A phenylalanine lies at the centre of this site, on a strand next to a helix and just beyond a loop carrying an aspartate and a lysine. It belongs to a substrate-binding domain-containing protein from Lactobacillus, the target for a 124-residue nanobody. All structures and binding outcomes described here were predicted by computer rather than measured.

Target sequence, possibly a single domain of the protein: MGRKKKIIIIAGAKEDYYPISDRIKGMIRVFNTFDSKFDLRSLSASDSIIAKKIAILQFLKDDKYDAICCTDDITALLAKECADYLGKVPLITGFDGSHLIQSLFPNLISARQHTKEIAELMCDLLLRQINDPSVSLESVYTLPVSLINQN

Starting nanobody: QVQLQESGGGLVQAGGSLRLSCAASEHTSSIIAMGWFRQAPGKEREFVAAIIWLVDSTYYADSVKGRFTISRDNAKRTQYLQMSSLKPEDTAVYYCAAATGVIRLSYSDDYDYWGQGTQVTVSS

In silico complex, binder last:
């Protein structure tokens, strides 16, 4: 019997928050491309931490997931605590690359934006416009992100 | 239990348009995805389109991409399939489906609830 991997996506907020929605769409596109089985659950952004943990425990108790894909690092930390409580060891991913969350969850796989380089570029573009108002700037600039994986 | 009610099927000339609707009864908070499948006589049921309920993300079979649009109205617990540029090959019974558990979007076996089907016939 081939062992089919099961994945749960846990959204830290409802779909009307644009960055969360785009992260979910990206995850589903990949899973659909590979015919992966997935489940999708969301938390309420206004819920207390305790309420969020109770919800995640309910998501995890009746099924065995090989991976938990969270839309943000805070949700990933809560999912790790819930999985530990249930005696489960899924692979867990997050988003943001938060230094604080990385100190609490060192082996979390997450995507980090390079905030220093973003700030440097924004200031450089500002100064170019100040010094020469006729300068032609691009409408969109793209900077890479880093995948943080300390496993 | 979720009950699905399809409507909007019928006869249309090639090149024409139809809009199918599928209303879900009662509580839909457990639904992850809704989709459309179709079955022509003597053929296997095939995937047409799906929508992820939480994020309004849409997925299409290659044969209908660009011609069909799936959408939803969360307040009415209803999904829609707008079919345009219809071809005789689109003639089939169209089934609405919903999934509440772990899913692969194009796999009919992963959908838990099914409507009764609605006939779409596209004449030459």
């Amino acid at each position: 019997m081939g062992r089919k991997k099961k994945i749960i996506i846990i959204a830290g907020a409802k779909e009307d928050y644009y960055p969360i929605s785009d992260r979910i769409k990206g995850m589903i596109r990949v899973f659909n491309t590979f015919d992966s089985k997935f489940d999708l659950r969301s938390l309420s952004a206004s819920d207390s931490i305790i309420a969020k943990k109770i919800a995640i425990l309910q998501f995890l108790k009746d099924d065995k997931y090989d991976a938990i894909c969270c839309t943000d690092d805070i949700t990933a930390l809560l999912a790790k605590e819930c999985a530990d409580y249930l005696g489960k060891v899924p692979l867990i991913t997050g988003f943001d690359g938060s230094h604080l969350i990385q100190s609490l969850f060192p082996n979390l796989i997450s995507a980090r934006q390079h905030t220093k380089e973003i700030a440097e570029l924004m200031c450089d573009l500002l100064l170019r416009q100040i010094n020469d108002p006729s300068v032609s700037l691009e409408s969109v600039y793209t900077l890479p992100v880093s995948l943080i994986n300390q496993n | 239990q979720v009950q699905l009610q399809e409507s909007g099927g019928g006869l249309v000339q090639a090149g024409g348009s139809l809009r199918l609707s599928c209303a879900a009864s009662e509580h839909t908070s457990s639904i992850i995805a809704m989709g459309w499948f179709r079955q022509a006589p003597g053929k296997e049921r095939e995937f047409v389109a799906a929508i992820i309920w939480l994020v309004d993300s849409t997925y299409y079979a290659d044969s209908v991409k660009g011609r069909f649009t799936i959408s939803r109205d969360n307040a009415k617990r209803t999904q829609y399939l707008q079919m345009s540029s219809l071809k005789p090959e689109d003639t089939a019974v169209y089934y609405c489906a919903a999934a509440t558990g772990v899913i692969r979007l194009s796999y009919s076996d992963d959908y838990d609830y099914w409507g009764q089907g609605t006939q779409v016939t596209v004449s030459s």

Residues are numbered sequentially along each chain, without an antibody numbering scheme. The nanobody's CDR2 loop lay against the target helix bearing Ile24, Lys25 and Ile28, while CDR3 ran along the target's Phe38 strand and the Asp35–Lys37 loop. Each step edited the current lead, the best design up to that point.

## Step 1: W53V+L54M

In CDR2, Trp53 had no steady contact with the target, while Leu54 packed against target Glu15, Leu40 and Ser42. Predicted affinity after W53V+L54M stood above that of the starting design, and both edits were carried forward. Met54 kept Leu40 and Ser42 but left Glu15, and Val53 also made no steady contact. A flexible methionine may fit this strand surface better, although neither edit was tested alone.

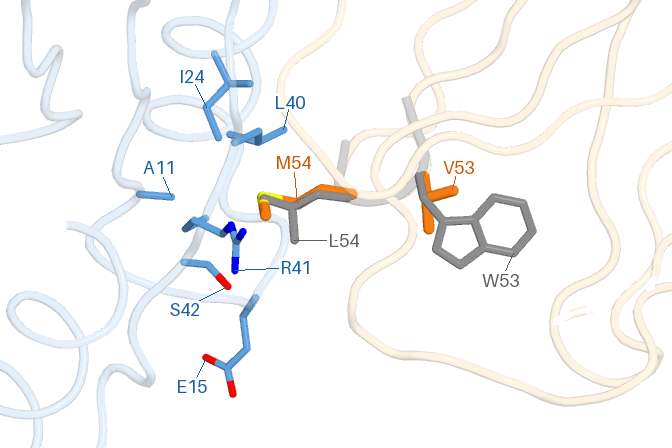
W53V+L54M near target Glu15, Leu40 and Ser42, with old side chains in gray, new ones in orange and target residues in blue. Only one of the repeated predictions is pictured each time, with dashes for its possible hydrogen bonds; some don't hold up in repeat predictions, and the text doesn't count them.

## Step 2: M54L+G101N

Met54 rested on target Leu40 and Ser42, and Gly101 in CDR3 only grazed target Phe38 and Asp39. The M54L+G101N form was predicted to grip far less tightly than the current lead and was dropped. It could not be placed on the target with confidence. Since the starting design had accommodated Leu54, suspicion fell on Asn101, which may have crowded a place where glycine left room.

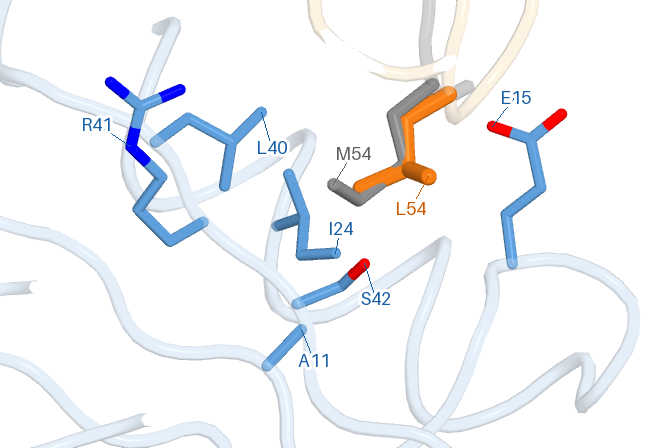
M54L beside target Glu15, Leu40 and Ser42.

## Step 3: Y59H+D110N

Tyr59 in CDR2 packed against Ile28 of the target helix, and Asp110 in CDR3 lightly touched target Lys37. Given Y59H+D110N, the binder was expected to bind far worse, so the lead stayed. No reliable binding pose emerged. The smaller, more polar histidine may have covered Ile28 poorly, or the loss of a negative charge near Lys37 may have mattered.

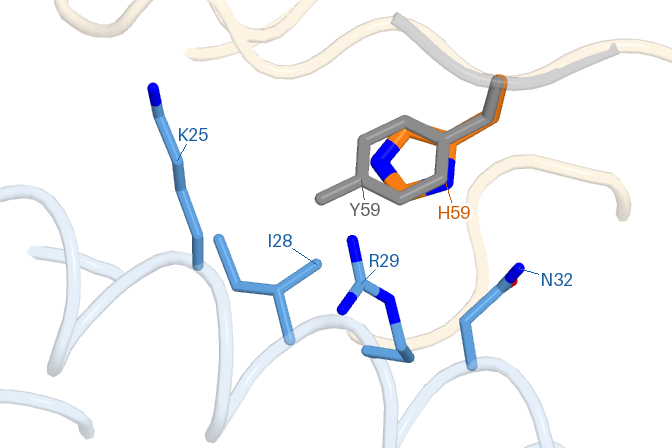
Y59H laid onto the earlier design's pose, near target Lys25, Ile28, Arg29 and Asn32.

## Step 4: L105Y

Leu105 in CDR3 sat against target Asn32 and Phe38, between helix and strand. Computed affinity after L105Y fell far below that of the current lead, and the edit was discarded. The variant had no dependable pose to inspect, but a rigid ring with a hydroxyl group was plausibly too bulky for the space that leucine filled.

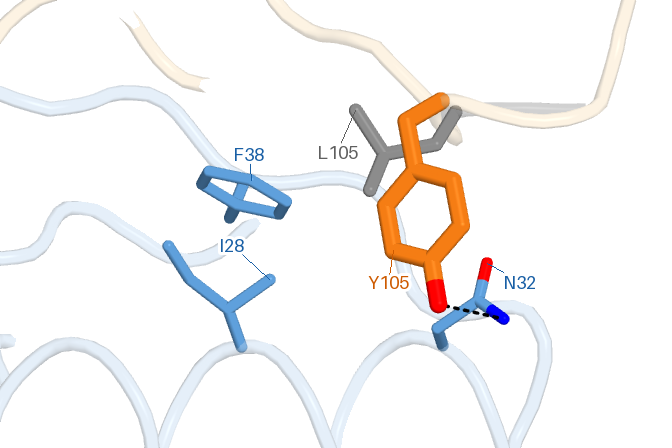
L105Y near target Ile28, Asn32 and Phe38.

## Step 5: V102A

Val102 in CDR3 touched target Lys6, Lys37, Phe38 and Asp39. The V102A form gripped more tightly in the prediction and became the current lead. Ala102 gave up Phe38 but kept the other contacts, and the binder's Asp110 gained a salt bridge with target Lys37. Removing valine's branches may have let the loop settle so that these opposite charges could meet.

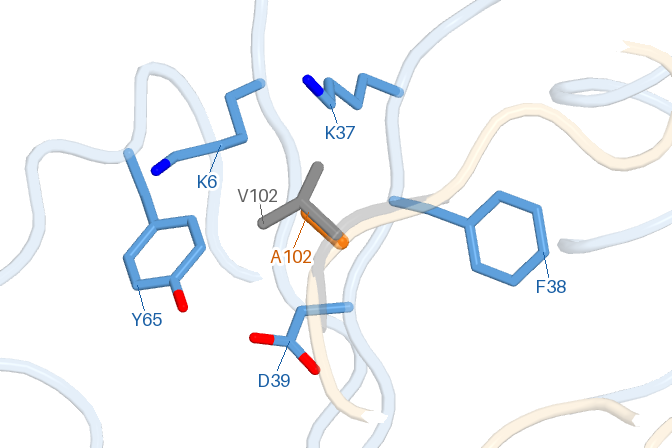
V102A among target Lys6, Lys37, Phe38 and Asp39.

## Step 6: I52V

Ile52 in CDR2 spanned target Ile28 and Phe38. With I52V, the binder was expected to bind about as well as before, and the lead was unchanged. Val52, shorter by one carbon, kept Ile28 but no longer reached Phe38. That contact appeared dispensable, perhaps because the binder's Ile103 and Leu105 also packed against the ring.

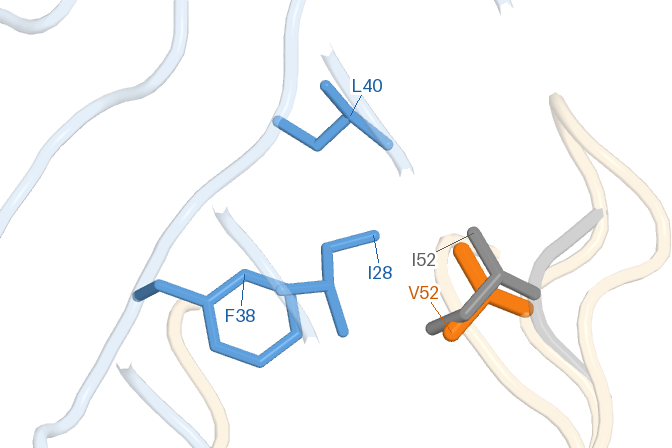
I52V near target Ile28, Phe38 and Leu40.

## Step 7: Y59P

This edit replaced Tyr59, which lay on target Ile28. Modelled affinity after Y59P stood far below that of the current lead, which was retained. Pro59 lost Ile28 and merely brushed target Asn32, while the binder's Ser57 lost target Lys25. Proline probably lacked the reach to cover the helix, and its constrained backbone may also have distorted the binder's own strand.

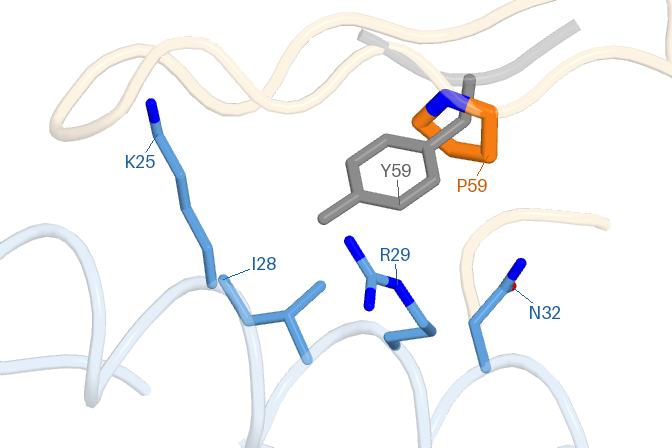
Y59P facing target Lys25, Ile28, Arg29 and Asn32.

## Step 8: Y59E+R104S

Tyr59 covered target Ile28. Arg104 in CDR3 packed against target Asp35 and Lys37, with its positive charge close to those of Lys4 and Lys37. The Y59E+R104S form was predicted to hold the target far less tightly and was set aside.

Glu59 only grazed target Asn32, and Ser104 scarcely touched the target loop. The binder's Met54 gained target Glu15, but Ser57, Leu105 and Tyr107 lost their packing on target Lys25, Phe38 and Asp35, respectively. Any relief of charge repulsion was apparently outweighed by lost packing, for which either edit could have been responsible.

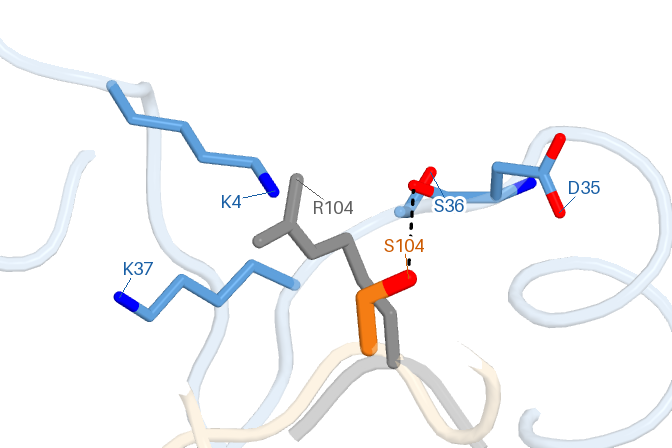
R104S beside target Lys4, Asp35, Ser36 and Lys37.

## Step 9: I103L+Y107R

Ile103 in CDR3 packed on target Phe38 and formed a backbone-to-backbone hydrogen bond with it. Tyr107, further along the loop, rested on target Asp35. Given I103L+Y107R, the binder was expected to bind better, and this variant became the current lead.

Leu103 preserved both interactions with Phe38, Arg107 formed a salt bridge with Asp35, and the binder's Arg104 gained packing on target Ser36. The new charge pair offered the likeliest explanation, though its contribution was not separated from that of Leu103.

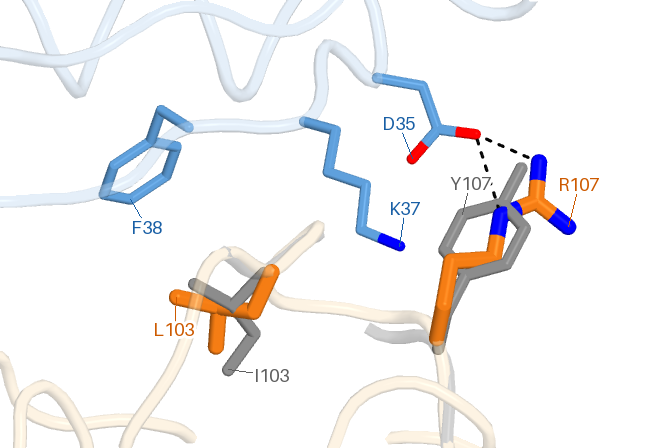
I103L+Y107R against target Asp35, Lys37 and Phe38.

## Step 10: L103I+R104H

Leu103 held target Phe38 through both backbone and side chain, while Arg104 lay along target Asp35, Ser36 and Lys37. Predicted affinity after L103I+R104H stood far below that of the current lead, and the pair was rejected.

Ile103 kept the same contacts, but His104 left those loop residues, packing on target Asn32 and hydrogen bonding to the backbone of Asn32 and Phe34. The binder's Leu105 gained a backbone hydrogen bond to Asn32, while its Arg107 came close to the like charge of target Lys4. Isoleucine had served in earlier leads, so this rearrangement around His104 was the more probable cause, despite the added hydrogen bonds.

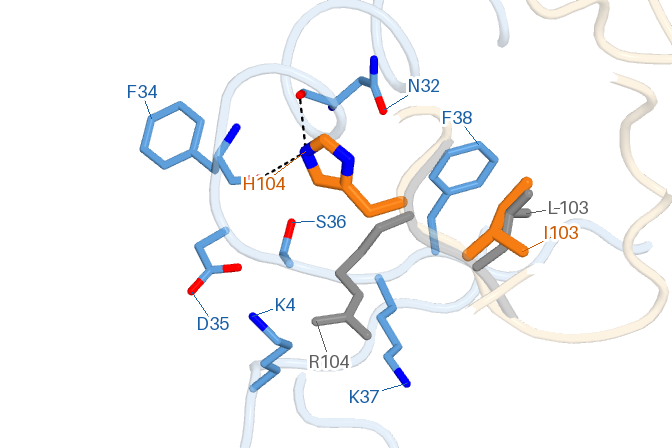
L103I+R104H near target Asn32, Phe34, Asp35, Lys37 and Phe38.

## Step 11: A102P

Ala102 touched target Lys6, Lys37 and Asp39. The A102P form gripped about as tightly in the model, so alanine was kept. Pro102 made the same contacts, suggesting that its compact ring fitted the space and that the loop could accept its restricted backbone.

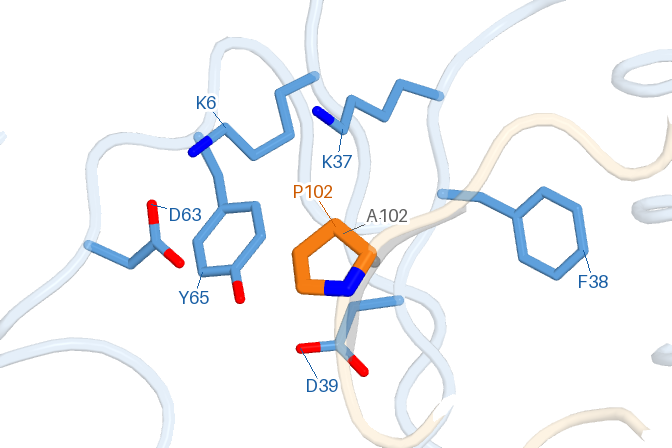
A102P among target Lys6, Lys37, Phe38 and Asp39.

## Step 12: L105W+S106L

Leu105 packed on target Asn32 and Phe38, and Ser106 made only glancing contact with target Asp35. With L105W+S106L, the binder was expected to bind far worse, and neither edit was kept.

Trp105 retained both contacts and added target Ile28, while Leu106 had no steady partner. The binder's Met54 also reached target Arg41, and its Arg104 formed a salt bridge with Asp35. These gains did not explain the result. Together with L105Y, it hinted that large rings suited position 105 poorly, though Leu106 could have contributed.

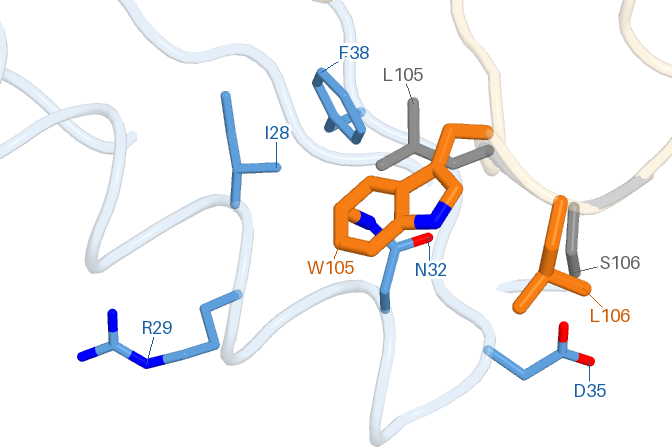
L105W+S106L near target Ile28, Asn32, Asp35 and Phe38.

## Step 13: A102V+S106G

Ala102 sat against target Lys6, Lys37 and Asp39, and Ser106 brushed target Asp35. Computed affinity after A102V+S106G stood below that of the current lead, which remained in place. Val102 regained target Phe38, Gly106 made no steady contact, and the salt bridge from the binder's Asp110 to Lys37 disappeared. This mirrored step 5 and supported the idea that valine obstructed the charge pair, although glycine may also have loosened the loop.

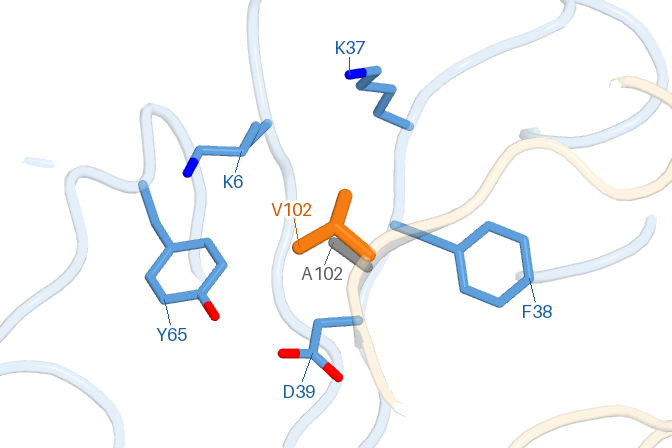
A102V beside target Lys6, Lys37, Phe38 and Asp39.

## Step 14: V55I+Y59L

Both CDR2 residues lay on the target helix, Val55 now against Ser21, Ile24 and Lys25, and Tyr59 against Ile28. The V55I+Y59L form was predicted to grip far less tightly and was not adopted. Ile55 kept valine's contacts, whereas Leu59 lost Ile28 and only skimmed target Asn32. Hydrophobicity alone seemed insufficient at position 59, but crowding by Ile55 could not be excluded.

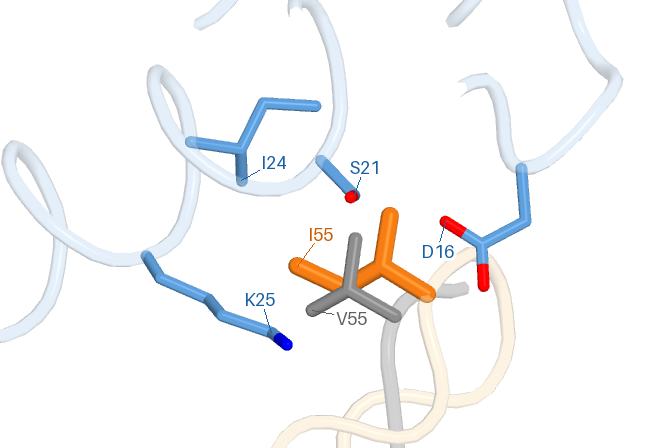
V55I against target Ser21, Ile24 and Lys25.

## Step 15: Y59E+S106T

Tyr59 packed on target Ile28, and Ser106 sat at the fringe of target Asp35. Given Y59E+S106T, the binder was expected to bind far worse, leaving the lead unchanged. Thr106 touched Asp35 as lightly as serine had. Glu59 again lost Ile28 and just grazed target Asn32, and the binder's Ser57 lost target Lys25. The resemblance to step 8 pointed to glutamate, whose charged end is a poor match for a hydrocarbon surface.

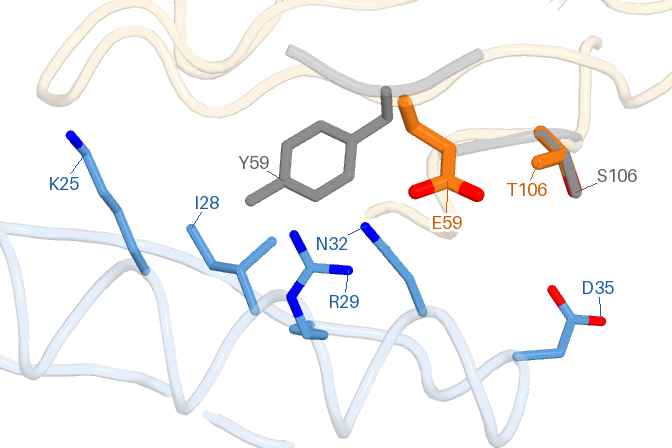
Y59E+S106T near target Lys25, Ile28, Asn32 and Asp35.

## Step 16: V55H

Val55 nestled against target Ser21, Ile24 and Lys25. Modelled affinity after V55H stood far below that of the current lead, so valine stayed. His55 kept only Ile24, and the binder's Ile52 lost target Phe38. The larger, polar ring probably fitted the helix poorly and shifted CDR2.

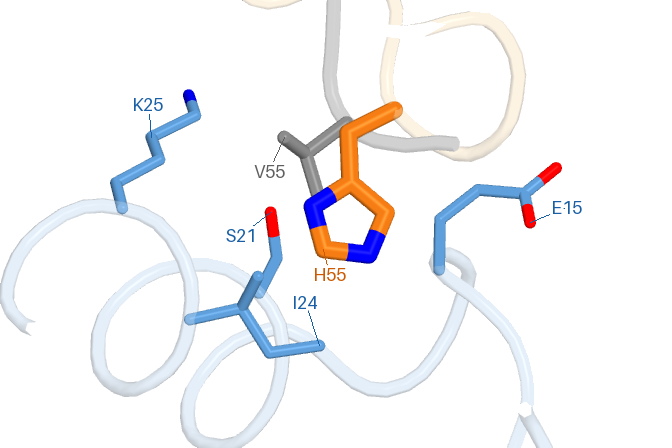
V55H near target Glu15, Ser21, Ile24 and Lys25.

## Step 17: I52V+Y59F

Ile52 touched target Ile28 and Phe38, and Tyr59 shared Ile28. The I52V+Y59F form was predicted to grip about as tightly as the current lead and did not replace it. Val52 again lost Phe38, while Phe59 kept Ile28 and added target Arg29 and Asn32.

Since I52V alone had changed little, tyrosine's six-membered ring appeared to matter more than its hydroxyl. The binder's Ser57 lost target Lys25 here too, so that loss was unlikely to explain the earlier setbacks at position 59.

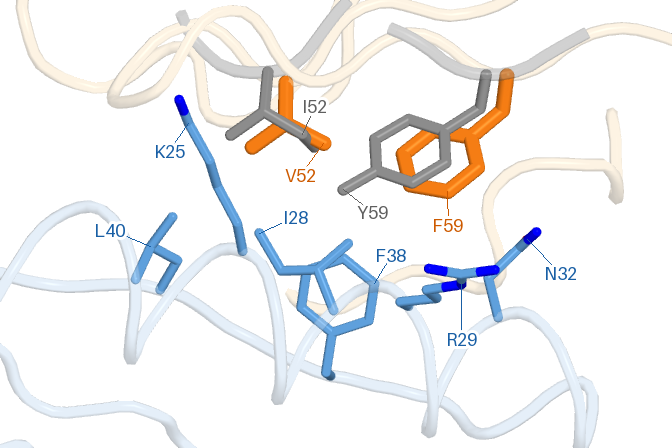
I52V+Y59F near target Ile28, Arg29, Asn32 and Phe38.

## What the target favored

The best design overall came from step 9 and carried W53V+L54M+V102A+I103L+Y107R. It had a confidently modelled interface and was predicted to bind far better than the starting nanobody.

Final nanobody: QVQLQESGGGLVQAGGSLRLSCAASEHTSSIIAMGWFRQAPGKEREFVAAIIVMVDSTYYADSVKGRFTISRDNAKRTQYLQMSSLKPEDTAVYYCAAATGALRLSRSDDYDYWGQGTQVTVSS

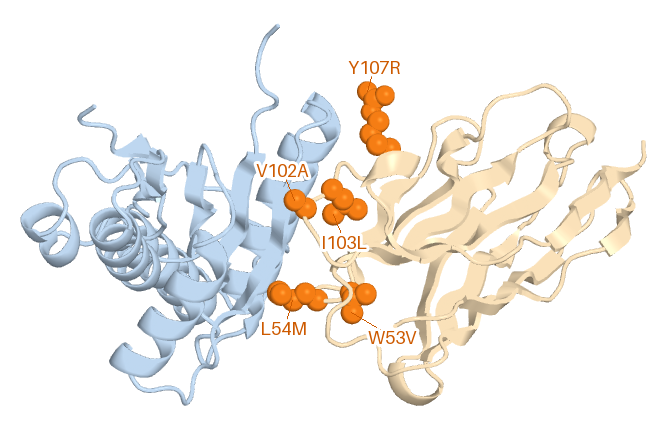
The whole final complex, with the target in pale blue, the binder in pale orange and side chains that differ from the start as orange spheres.

Around target Phe38, the predictions favored a backbone hydrogen bond from binder position 103, with leucine or isoleucine there and leucine at 105. Position 102 suited a compact residue, alanine or proline. The target's charged loop was best met by Arg107 opposite Asp35, Asp110 opposite Lys37, and the long side chain of Arg104, despite the nearby lysines.

On the target helix, the predictions favored tyrosine or phenylalanine at binder position 59 over Ile28, isoleucine or valine at 52, and a small hydrophobic valine at 55 against Ile24. Met54 covered target Leu40 and Ser42 in the best design.

The edits to avoid most clearly, on these predictions, were proline at 59, histidine at 55 and tyrosine at 105, with alanine also preferred to valine at 102. Paired edits further cautioned against histidine, glutamate or leucine at 59, tryptophan at 105, and replacing Gly101 or Arg104. Extra contacts alone did not ensure better predicted binding.